# Side-chain replacements in a minibinder against a Chloroflexota RHS repeat protein

The binding site on this RHS repeat protein from Chloroflexota poses a mixed chemical problem. Spread over helix, strand and loop, it combines aromatic and aliphatic side chains with positive charges and exposed backbone. A binder must cover the nonpolar surface while compensating any polar groups that it separates from water.

Target sequence, possibly a single domain of the protein: MRVDVKPLTHWVIYKGYTVRFTRRSPQRTEGVLTTPEGVQVRFTYDASNRIITLPNERIRIDEYGWEVERMPYEPSNDT

Starting design, a helical minibinder of 79 residues: SSEEEELARELAEDAIDYLRALAVSKDHRDKFEGKSNREIADQVRSQLERNFGLNEIEGYLSKYQKEFEEAYNAVLRAQ

Predicted starting complex, target first:
């Protein structure tokens, strides 16, 4: 069936982060990452497009958890 | 709790699947630049242990021990 958070788990394993999930569904996951240096960072992950959203950037990963694109985070100015 | 048990199971299964994918793809193993097959397999195991307490890991890994060992060893022997 559909893989829900598997690419995110692979990315976490590769980066060496520790993860604590605060909300999980098949399509969207929220939580806190702890870096190897001990810094805690909030994140969301959208499984439909495999984008990890961090405070200052978004990262697209492939089905194996490899980073394929990094996008700067900008405040919304659509109005 | 039951929710923590489900998470532990999912992470163990994801780690096993990651090892299987790494065993069959040199391109993926090469992403761990400078690491041997053992170092790569050990990183997956260490990340699984880090994301759970040792007591929780021992309980859940004994349930998946054969599958984990097979996938781990497949990485060690991979070309």
């Amino acid at each position: 069936m559909r893989v829900d958070v598997k690419p995110l788990t692979h990315w976490v394993i590769y980066k060496g982060y520790t993860v604590r999930f605060t909300r999980r569904s098949p399509q969207r996951t929220e939580g806190v990452l702890t870096t190897p240096e001990g810094v805690q960072v909030r994140f969301t992950y959208d499984a439909s497009n495999r984008i990890i959203t961090l405070p200052n950037e978004r990262i697209r990963i492939d089905e194996y958890g490899w980073e394929v694109e990094r996008m700067p985070y900008e405040p919304s100015n659509d109005t | 709790s039951s929710e923590e048990e489900e998470l532990a199971r999912e992470l163990a299964e994801d780690a096993i699947d990651y090892l299987r994918a790494l065993a069959v793809s040199k391109d993926h193993r090469d992403k761990f630049e400078g690491k041997s097959n053992r170092e790569i397999a050990d990183q997956v195991r260490s990340q699984l242990e880090r994301n759970f307490g040792l007591n929780e890991i021992e309980g859940y890994l004994s349930k998946y021990q054969k599958e984990f060992e097979e996938a781990y060893n497949a990485v060690l022997r991979a070309q």

All structures and binding outcomes described here are computed predictions, not measurements. Each candidate is built on and compared with the parent sequence, the best design so far. Target residues are identified as such; all others belong to the binder.

## D17Y+F32L

Asp17 forms a salt bridge with target Lys6, and loop residue Phe32 rests against target Tyr14 and Trp66. D17Y+F32L severely compromises predicted affinity, and no reliable complex emerges. Losing either the charge pair or the aromatic contact could be responsible.

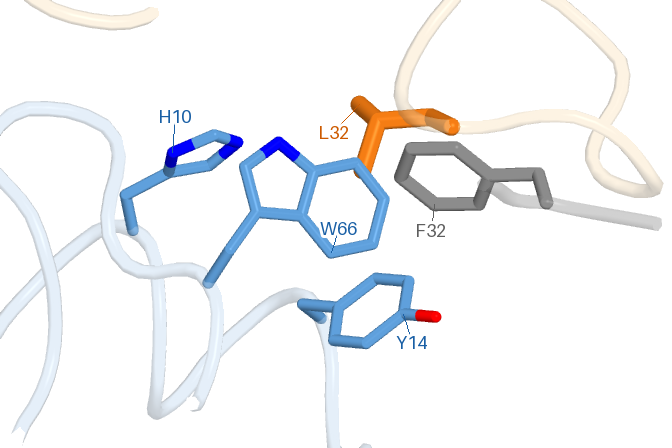
F32L with target His10, Tyr14 and Trp66; the old side chain is gray, the new one orange and the target residues blue. These views use one predicted model apiece and draw its polar contacts as dashes; the description keeps to bonds found in a majority of the models.

## D14S+H28W

The binder is changed by D14S+H28W. Asp14, in helix 1, touches target Lys6 and hydrogen bonds to target Thr9 and, through backbone, His10; His28, in helix 2, lies against target Tyr64 and Trp66. What follows for predicted binding is severe impairment. The binder cannot be placed with confidence. Serine may be too short to keep these bonds, or tryptophan too bulky.

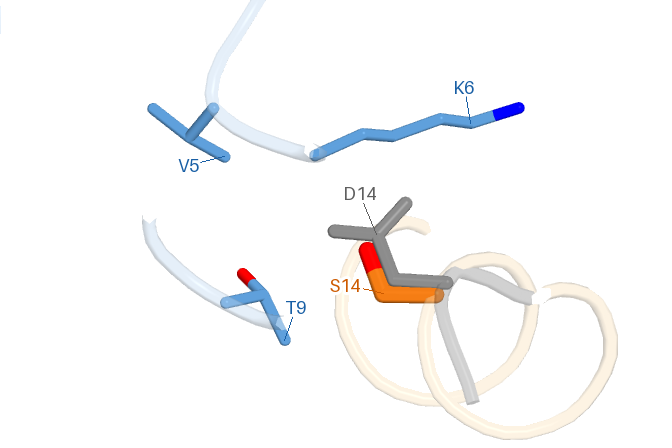
D14S with target Val5, Lys6 and Thr9.

## Y18F+K31R

Tyr18, in helix 1, contacts target His10 and Ile13, while Lys31, in helix 2, touches target Trp66 and makes a backbone hydrogen bond with target Tyr14. Computed against the parent sequence, Y18F+K31R is positive for binding, and both replacements are carried forward. Arg31 keeps the lysine's contacts, and Phe18 adds target Trp66 to the tyrosine's. Removing the hydroxyl may suit this largely nonpolar patch, although neither change is tested alone.

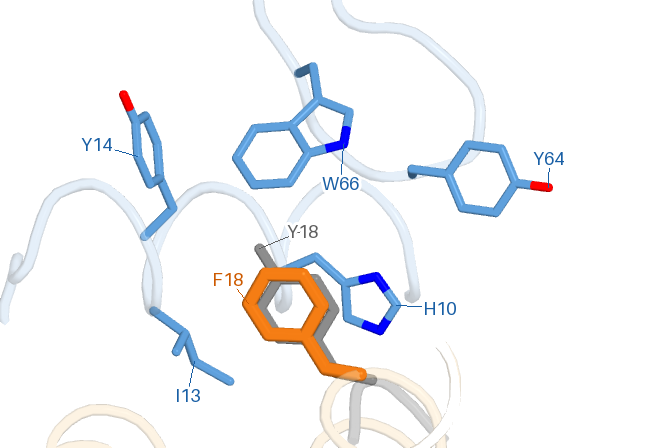
Y18F with target His10, Ile13, Tyr14, Tyr64 and Trp66.

## E10Q+E13Q+A15S+H28F

In helix 1, Glu10 pairs with target Arg24, Glu13 has no stable partner and Ala15 grazes target Ile13; His28 meets target Tyr64 and Trp66. The effect of E10Q+E13Q+A15S+H28F is to reduce predicted binding. Phe28 and Ser15 keep the old partners, and Gln13 grazes target Arg2. Gln10 contacts that arginine too, but exchanges its salt bridge for a hydrogen bond. Less negative charge beside the target's arginines is a plausible cause.

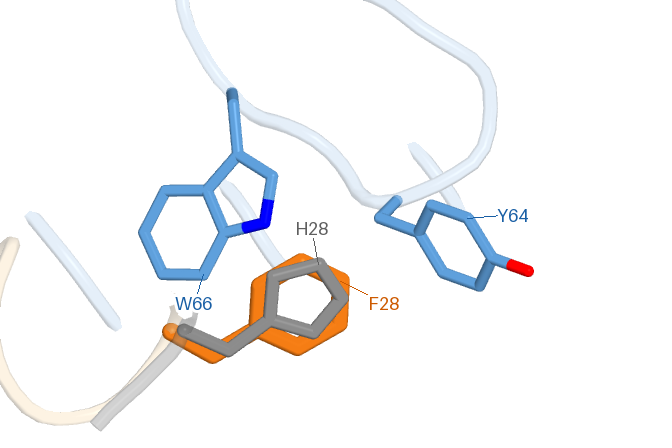
H28F with target Tyr64 and Trp66.

## D30E+R31K

Asp30, in helix 2, makes no lasting contact, whereas Arg31 engages target Tyr14 and Trp66. Relative to the parent sequence, D30E+R31K seems to disfavor complex formation in the model. Lys31 only brushes target Tyr14, and Gln43 and Gln47 each lose a bond to the target backbone. The pair may subtly shift how the binder sits.

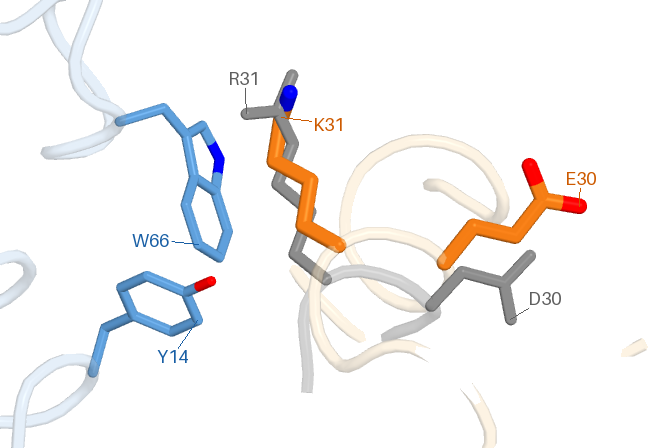
D30E+R31K with target Tyr14 and Trp66.

## H28V+R50Q

His28 leans on target Tyr64 and Trp66, while Arg50, in helix 3, has no stable contact in the current parent sequence. For H28V+R50Q, the predicted outcome is a large loss of affinity. No dependable pose is found, so contacts cannot explain the loss.

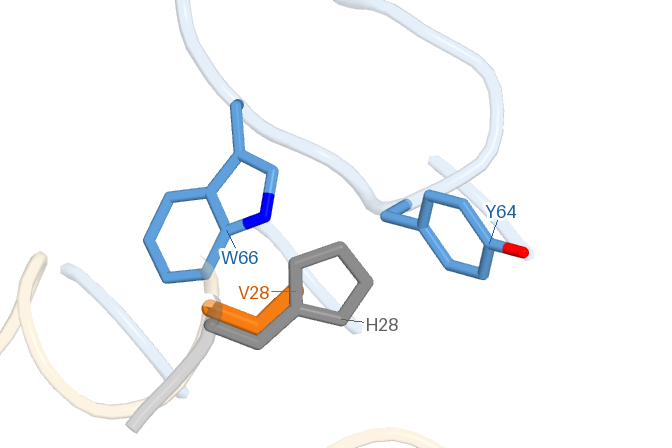
H28V with target Tyr64 and Trp66.

## A21N+H28V

Ala21, in helix 1, now makes no steady contact, and His28 adjoins target Tyr64 and Trp66. A21N+H28V sharply compromises predicted affinity, leaving the binding mode undefined. Losing the histidine ring may be costly in this background, but both valine candidates carry a second change.

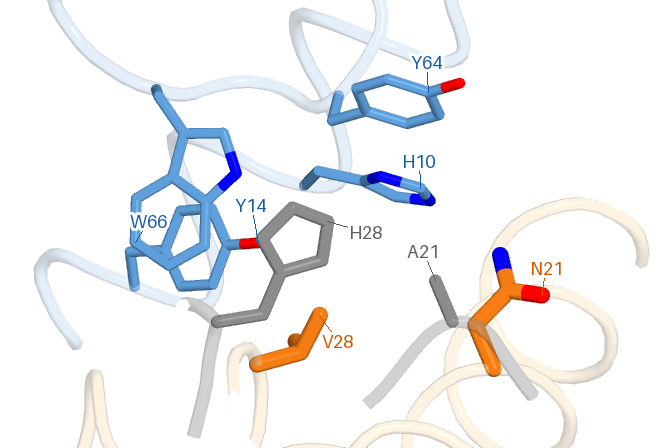
A21N+H28V with target His10, Tyr14, Tyr64 and Trp66.

## F18W+F32M

The binder is changed by F18W+F32M, where Phe18 contacts target His10, Ile13 and Trp66, and Phe32 contacts target Tyr14 and Trp66. Severe impairment of predicted binding follows, with no credible arrangement of the chains. The larger indole may crowd the target helix, and flexible methionine may substitute poorly for a flat ring.

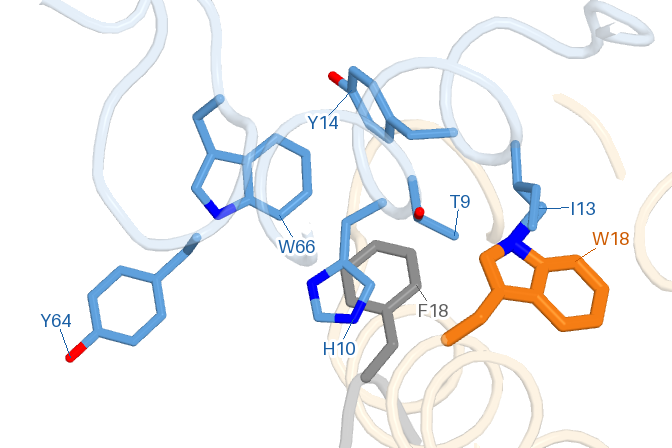
F18W with target His10, Ile13, Tyr14 and Trp66.

## E10W+D14F+R31L+Q43N

Glu10 pairs with target Arg24, Asp14 bonds to target Thr9 and His10, and Arg31 meets target Tyr14 and Trp66. Gln43, in helix 3, bonds to the backbone of target Ile13 and Tyr14. Computed against the parent sequence, E10W+D14F+R31L+Q43N is strongly negative for binding. No trustworthy complex results, perhaps because several polar interactions are disturbed at once.

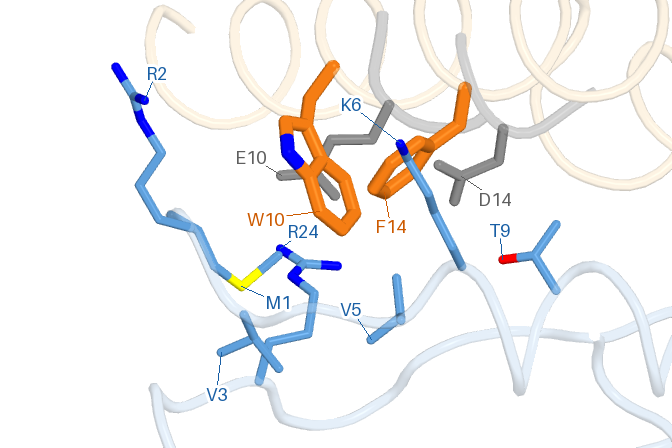
E10W+D14F with target Arg2, Lys6, Thr9 and Arg24.

## H28V+G53R

His28 sits against target Tyr64 and Trp66, and Gly53, in helix 3, has no stable partner. The effect of H28V+G53R is to improve predicted binding, and this candidate becomes the parent sequence.

Val28 and Phe18 now contact target Tyr14, while Phe18 and Phe32 leave target Trp66 and Arg31 loses its backbone bond. Leu7 gains target Arg24, and Leu11 gains target Phe21. The binder appears to settle differently. Since Val28 also occurs in two unfavorable candidates, its value probably depends on context; Arg53 has no steady target contact but may stabilize its helix better than glycine.

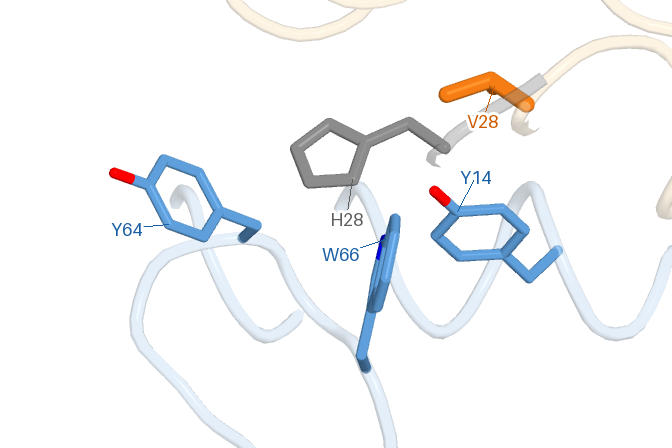
H28V with target Tyr14, Tyr64 and Trp66.

## D14N+Q47M

Asp14 engages target Lys6, Thr9 and His10. Gln47, in helix 3, bonds to the backbone of target Val12 and Tyr17 and touches target Gly16 and Thr18. In the model, D14N+Q47M seems to strongly disfavor complex formation. Asn14 retains only target Thr9, and Met47 simply rests on target Ile13. Methionine cannot reproduce the amide's hydrogen bonds, which probably contributes.

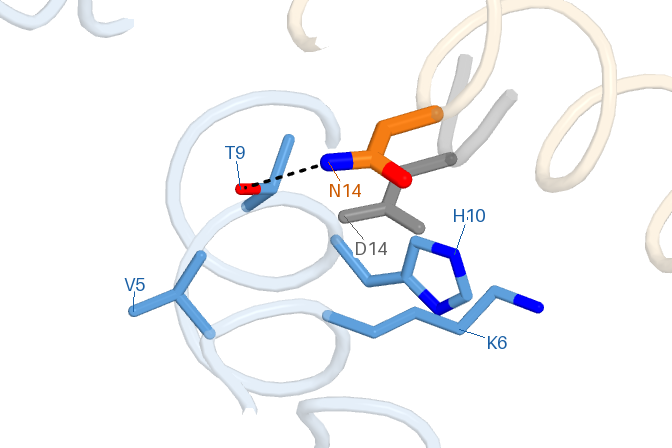
D14N with target Val5, Lys6, Thr9 and His10.

## L11V+Q47Y

Leu11, in helix 1, contacts target Phe21, and Gln47 bonds to the target backbone at Val12 and Tyr17. For L11V+Q47Y, the prediction is a large loss of affinity. Val11 loses contact, while Tyr47 lies against target Thr9, Val12 and Ile13 without those hydrogen bonds. The new packing apparently cannot repay these losses.

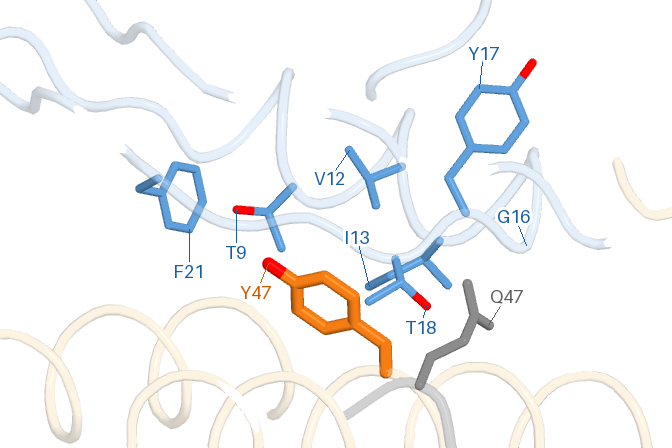
Q47Y with target Thr9, Val12, Ile13 and Tyr17.

## R31K+N37L+R50Q+E56G

Arg31 touches target Tyr14 and Arg50 touches target Thr18; Asn37 in helix 3 and Glu56 in a loop lack stable contacts. R31K+N37L+R50Q+E56G boosts predicted affinity, and all four replacements are carried forward. Lys31 spans target Tyr14 and Trp66, Asp27 also reaches that tryptophan, and Gln50 keeps target Thr18. Better coverage of the indole may help, as may changes within the binder. R31K and R50Q each appear earlier in unfavorable candidates, so neither is evidently beneficial alone.

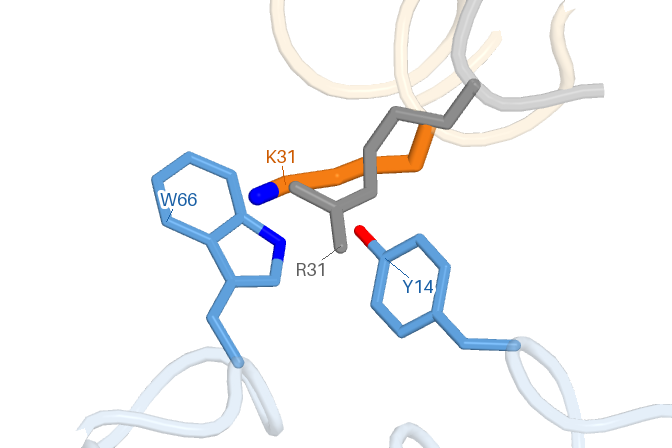
R31K with target Tyr14 and Trp66.

## D27I+N51S

The binder is changed by D27I+N51S. Asp27, in helix 2, contacts target Trp66; Asn51, in helix 3, touches target Thr18 and bonds to the backbone of target Val19. Predicted binding is greatly impaired. Ile27 keeps its partner and Ser51 keeps the bond, but the threonine contact disappears and Val28 leaves target Tyr14. Serine may be too small to both bond and pack, though Ile27 could share responsibility.

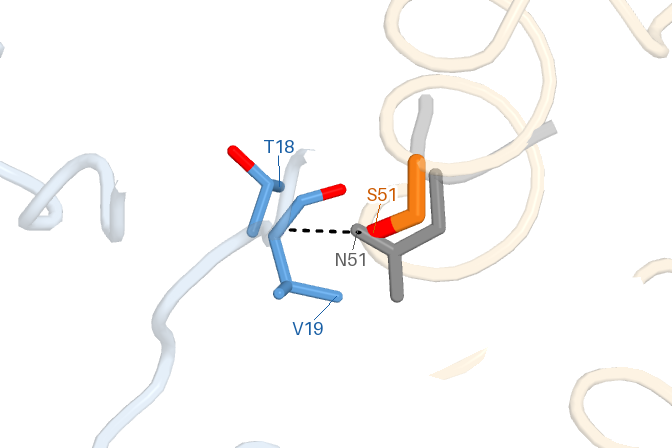
N51S with target Thr18 and Val19.

## E10D+F32W

Glu10 touches target Arg2 and pairs with target Arg24, while Phe32 rests on target Tyr14. Computed against the parent sequence, E10D+F32W is about flat for binding and is not retained. Asp10 forms salt bridges with both arginines and Trp32 adds target Ile13, but Val28 loses target Tyr14. Gains and losses may cancel.

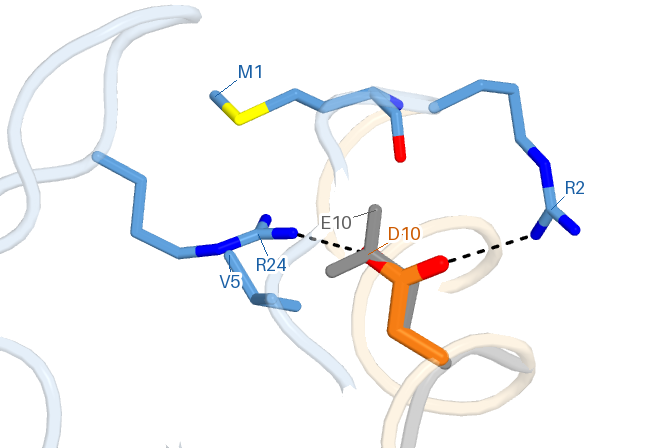
E10D with target Met1, Arg2, Val5 and Arg24.

## L7E+V28M

Leu7, in helix 1, lies against target Phe21 and Arg24, and Val28 against target Tyr14. The effect of L7E+V28M is to reduce predicted binding greatly. Glu7 only skims the leucine's partners, and Met28 scarcely reaches target Tyr14 and Trp66. A carboxylate probably suits the phenyl ring poorly, despite the nearby arginine, and looser packing at position 28 may add to the cost.

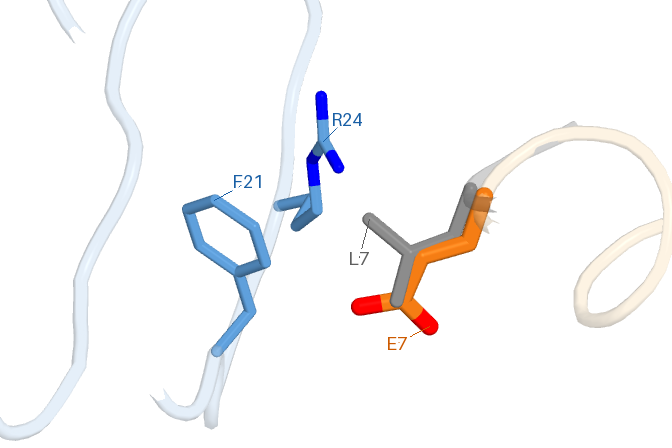
L7E with target Phe21 and Arg24.

## L7P+L11F+A15V+N51M

Leu7 and Leu11 share target Phe21, Ala15 grazes target Ile13, and Asn51 engages target Thr18 and Val19. Relative to the parent sequence, L7P+L11F+A15V+N51M seems to strongly disfavor the modelled complex. Phe11 keeps its partner and Val15 stays peripheral, but Pro7 loses target Phe21 and Met51 loses the backbone bond. Either loss could matter, and proline may also distort helix 1.

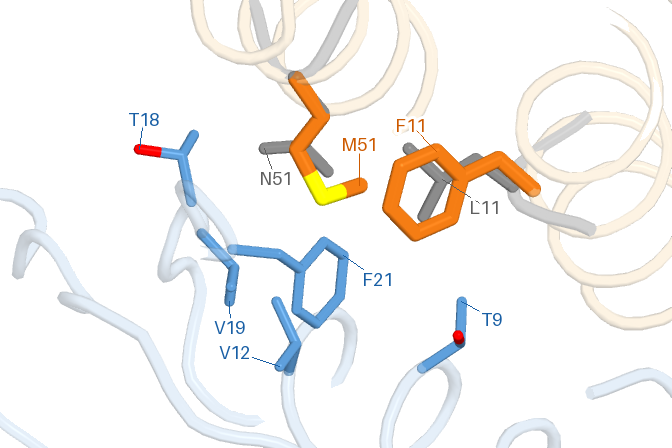
L11F+N51M with target Thr18, Val19 and Phe21.

## L7Y+Q47K

Leu7 covers target Phe21 and Arg24, and Gln47 bonds to the backbone of target Val12 and Tyr17. For L7Y+Q47K, the predicted outcome is a large loss of affinity, with no well-defined complex. Lysine can donate hydrogen bonds but, unlike glutamine, cannot accept them with its side chain. This may matter here, as may the bulk of Tyr7.

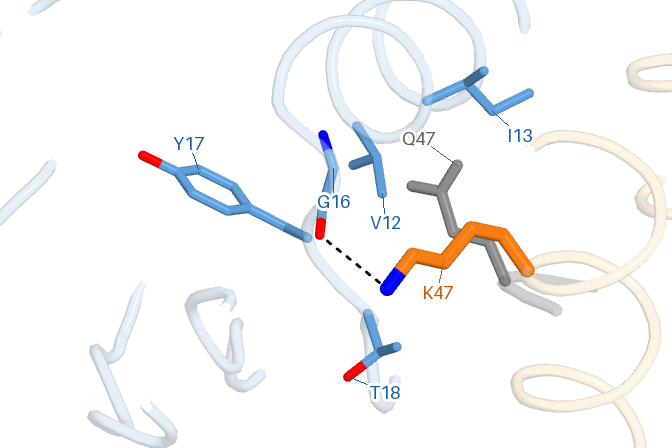
Q47K with target Val12, Ile13, Gly16, Tyr17 and Thr18.

## E6P+L7T+E10D+D14N

Along helix 1, Glu6 grazes target Arg2 and Arg24, Glu10 engages both, Leu7 contacts target Phe21 and Arg24, and Asp14 meets target Lys6, Thr9 and His10. E6P+L7T+E10D+D14N leaves predicted affinity about unchanged and is not retained. Pro6 touches target Arg2, Thr7 keeps target Phe21 while bonding to target Arg24, and Asp10 pairs with both arginines. Asn14 preserves the aspartate's hydrogen bonds. These conserved interactions probably explain the tolerance, and suggest that Q47M is the costlier half of D14N+Q47M.

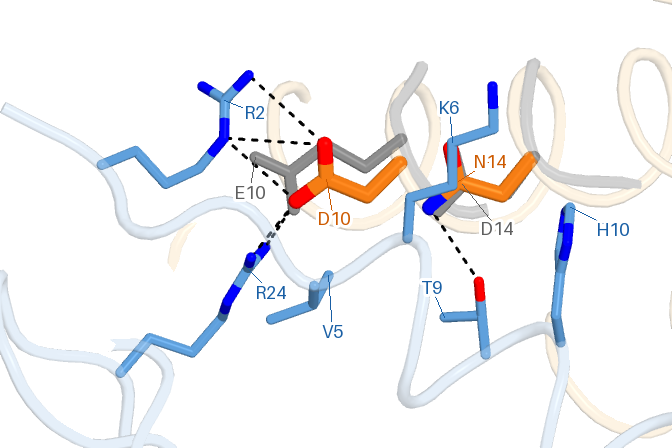
E10D+D14N with target Arg2, Lys6, Thr9, His10 and Arg24.

## The best design and what the target favors

The best design is the one produced by R31K+N37L+R50Q+E56G: SSEEEELARELAEDAIDFLRALAVSKDVRDKFEGKSLREIADQVRSQLEQNFRLNGIEGYLSKYQKEFEEAYNAVLRAQ

It differs from the start by Y18F+H28V+N37L+R50Q+G53R+E56G, position 31 having returned to lysine. It is predicted to bind far better than the starting design, with a confidently modelled interface.

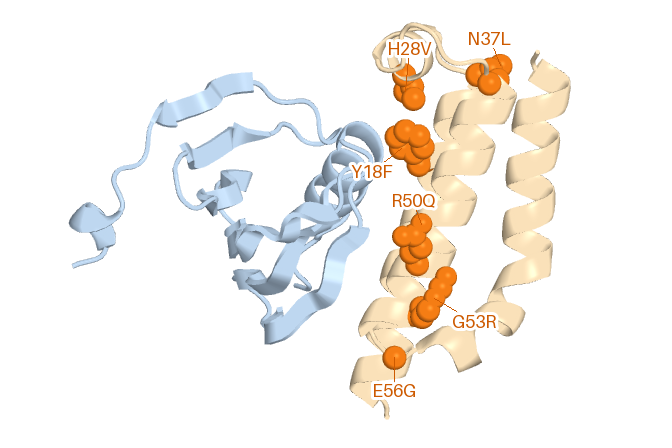
The whole final complex, with the target pale blue, the binder pale orange and side chains that differ from the start as orange spheres.

Because every candidate combines replacements, preferences at single positions remain inferences. Along helix 1, the predictions favor leucines at 7 and 11 against target Phe21, and acidic residues at 10 and 17 facing target Arg24 and Lys6. Threonine at 7 can be tolerated. Position 14 suits aspartate, or in one combination asparagine, bonding to target Thr9 and His10.

Around target Ile13, Tyr14 and Trp66, the predictions favor phenylalanine at 18 and an aromatic ring at 32, supported by Asp27, Val28 and Lys31. The choices at 28 and 31 depend on the surrounding sequence. In helix 3, amide residues at 43, 47, 51 and 55 hydrogen bond to the target backbone, while Gln50 rests on target Thr18. Every candidate that replaces Gln43, Gln47 or Asn51 is predicted to bind far worse.

The predictions argue against neutralizing positions 10 and 17, enlarging Phe18, placing charge or proline at 7, or trading backbone hydrogen bonds for hydrophobic bulk. They favor a binder that offers carboxylates to the target's basic residues, closely fitting nonpolar groups to its rings, and amides to its exposed backbone.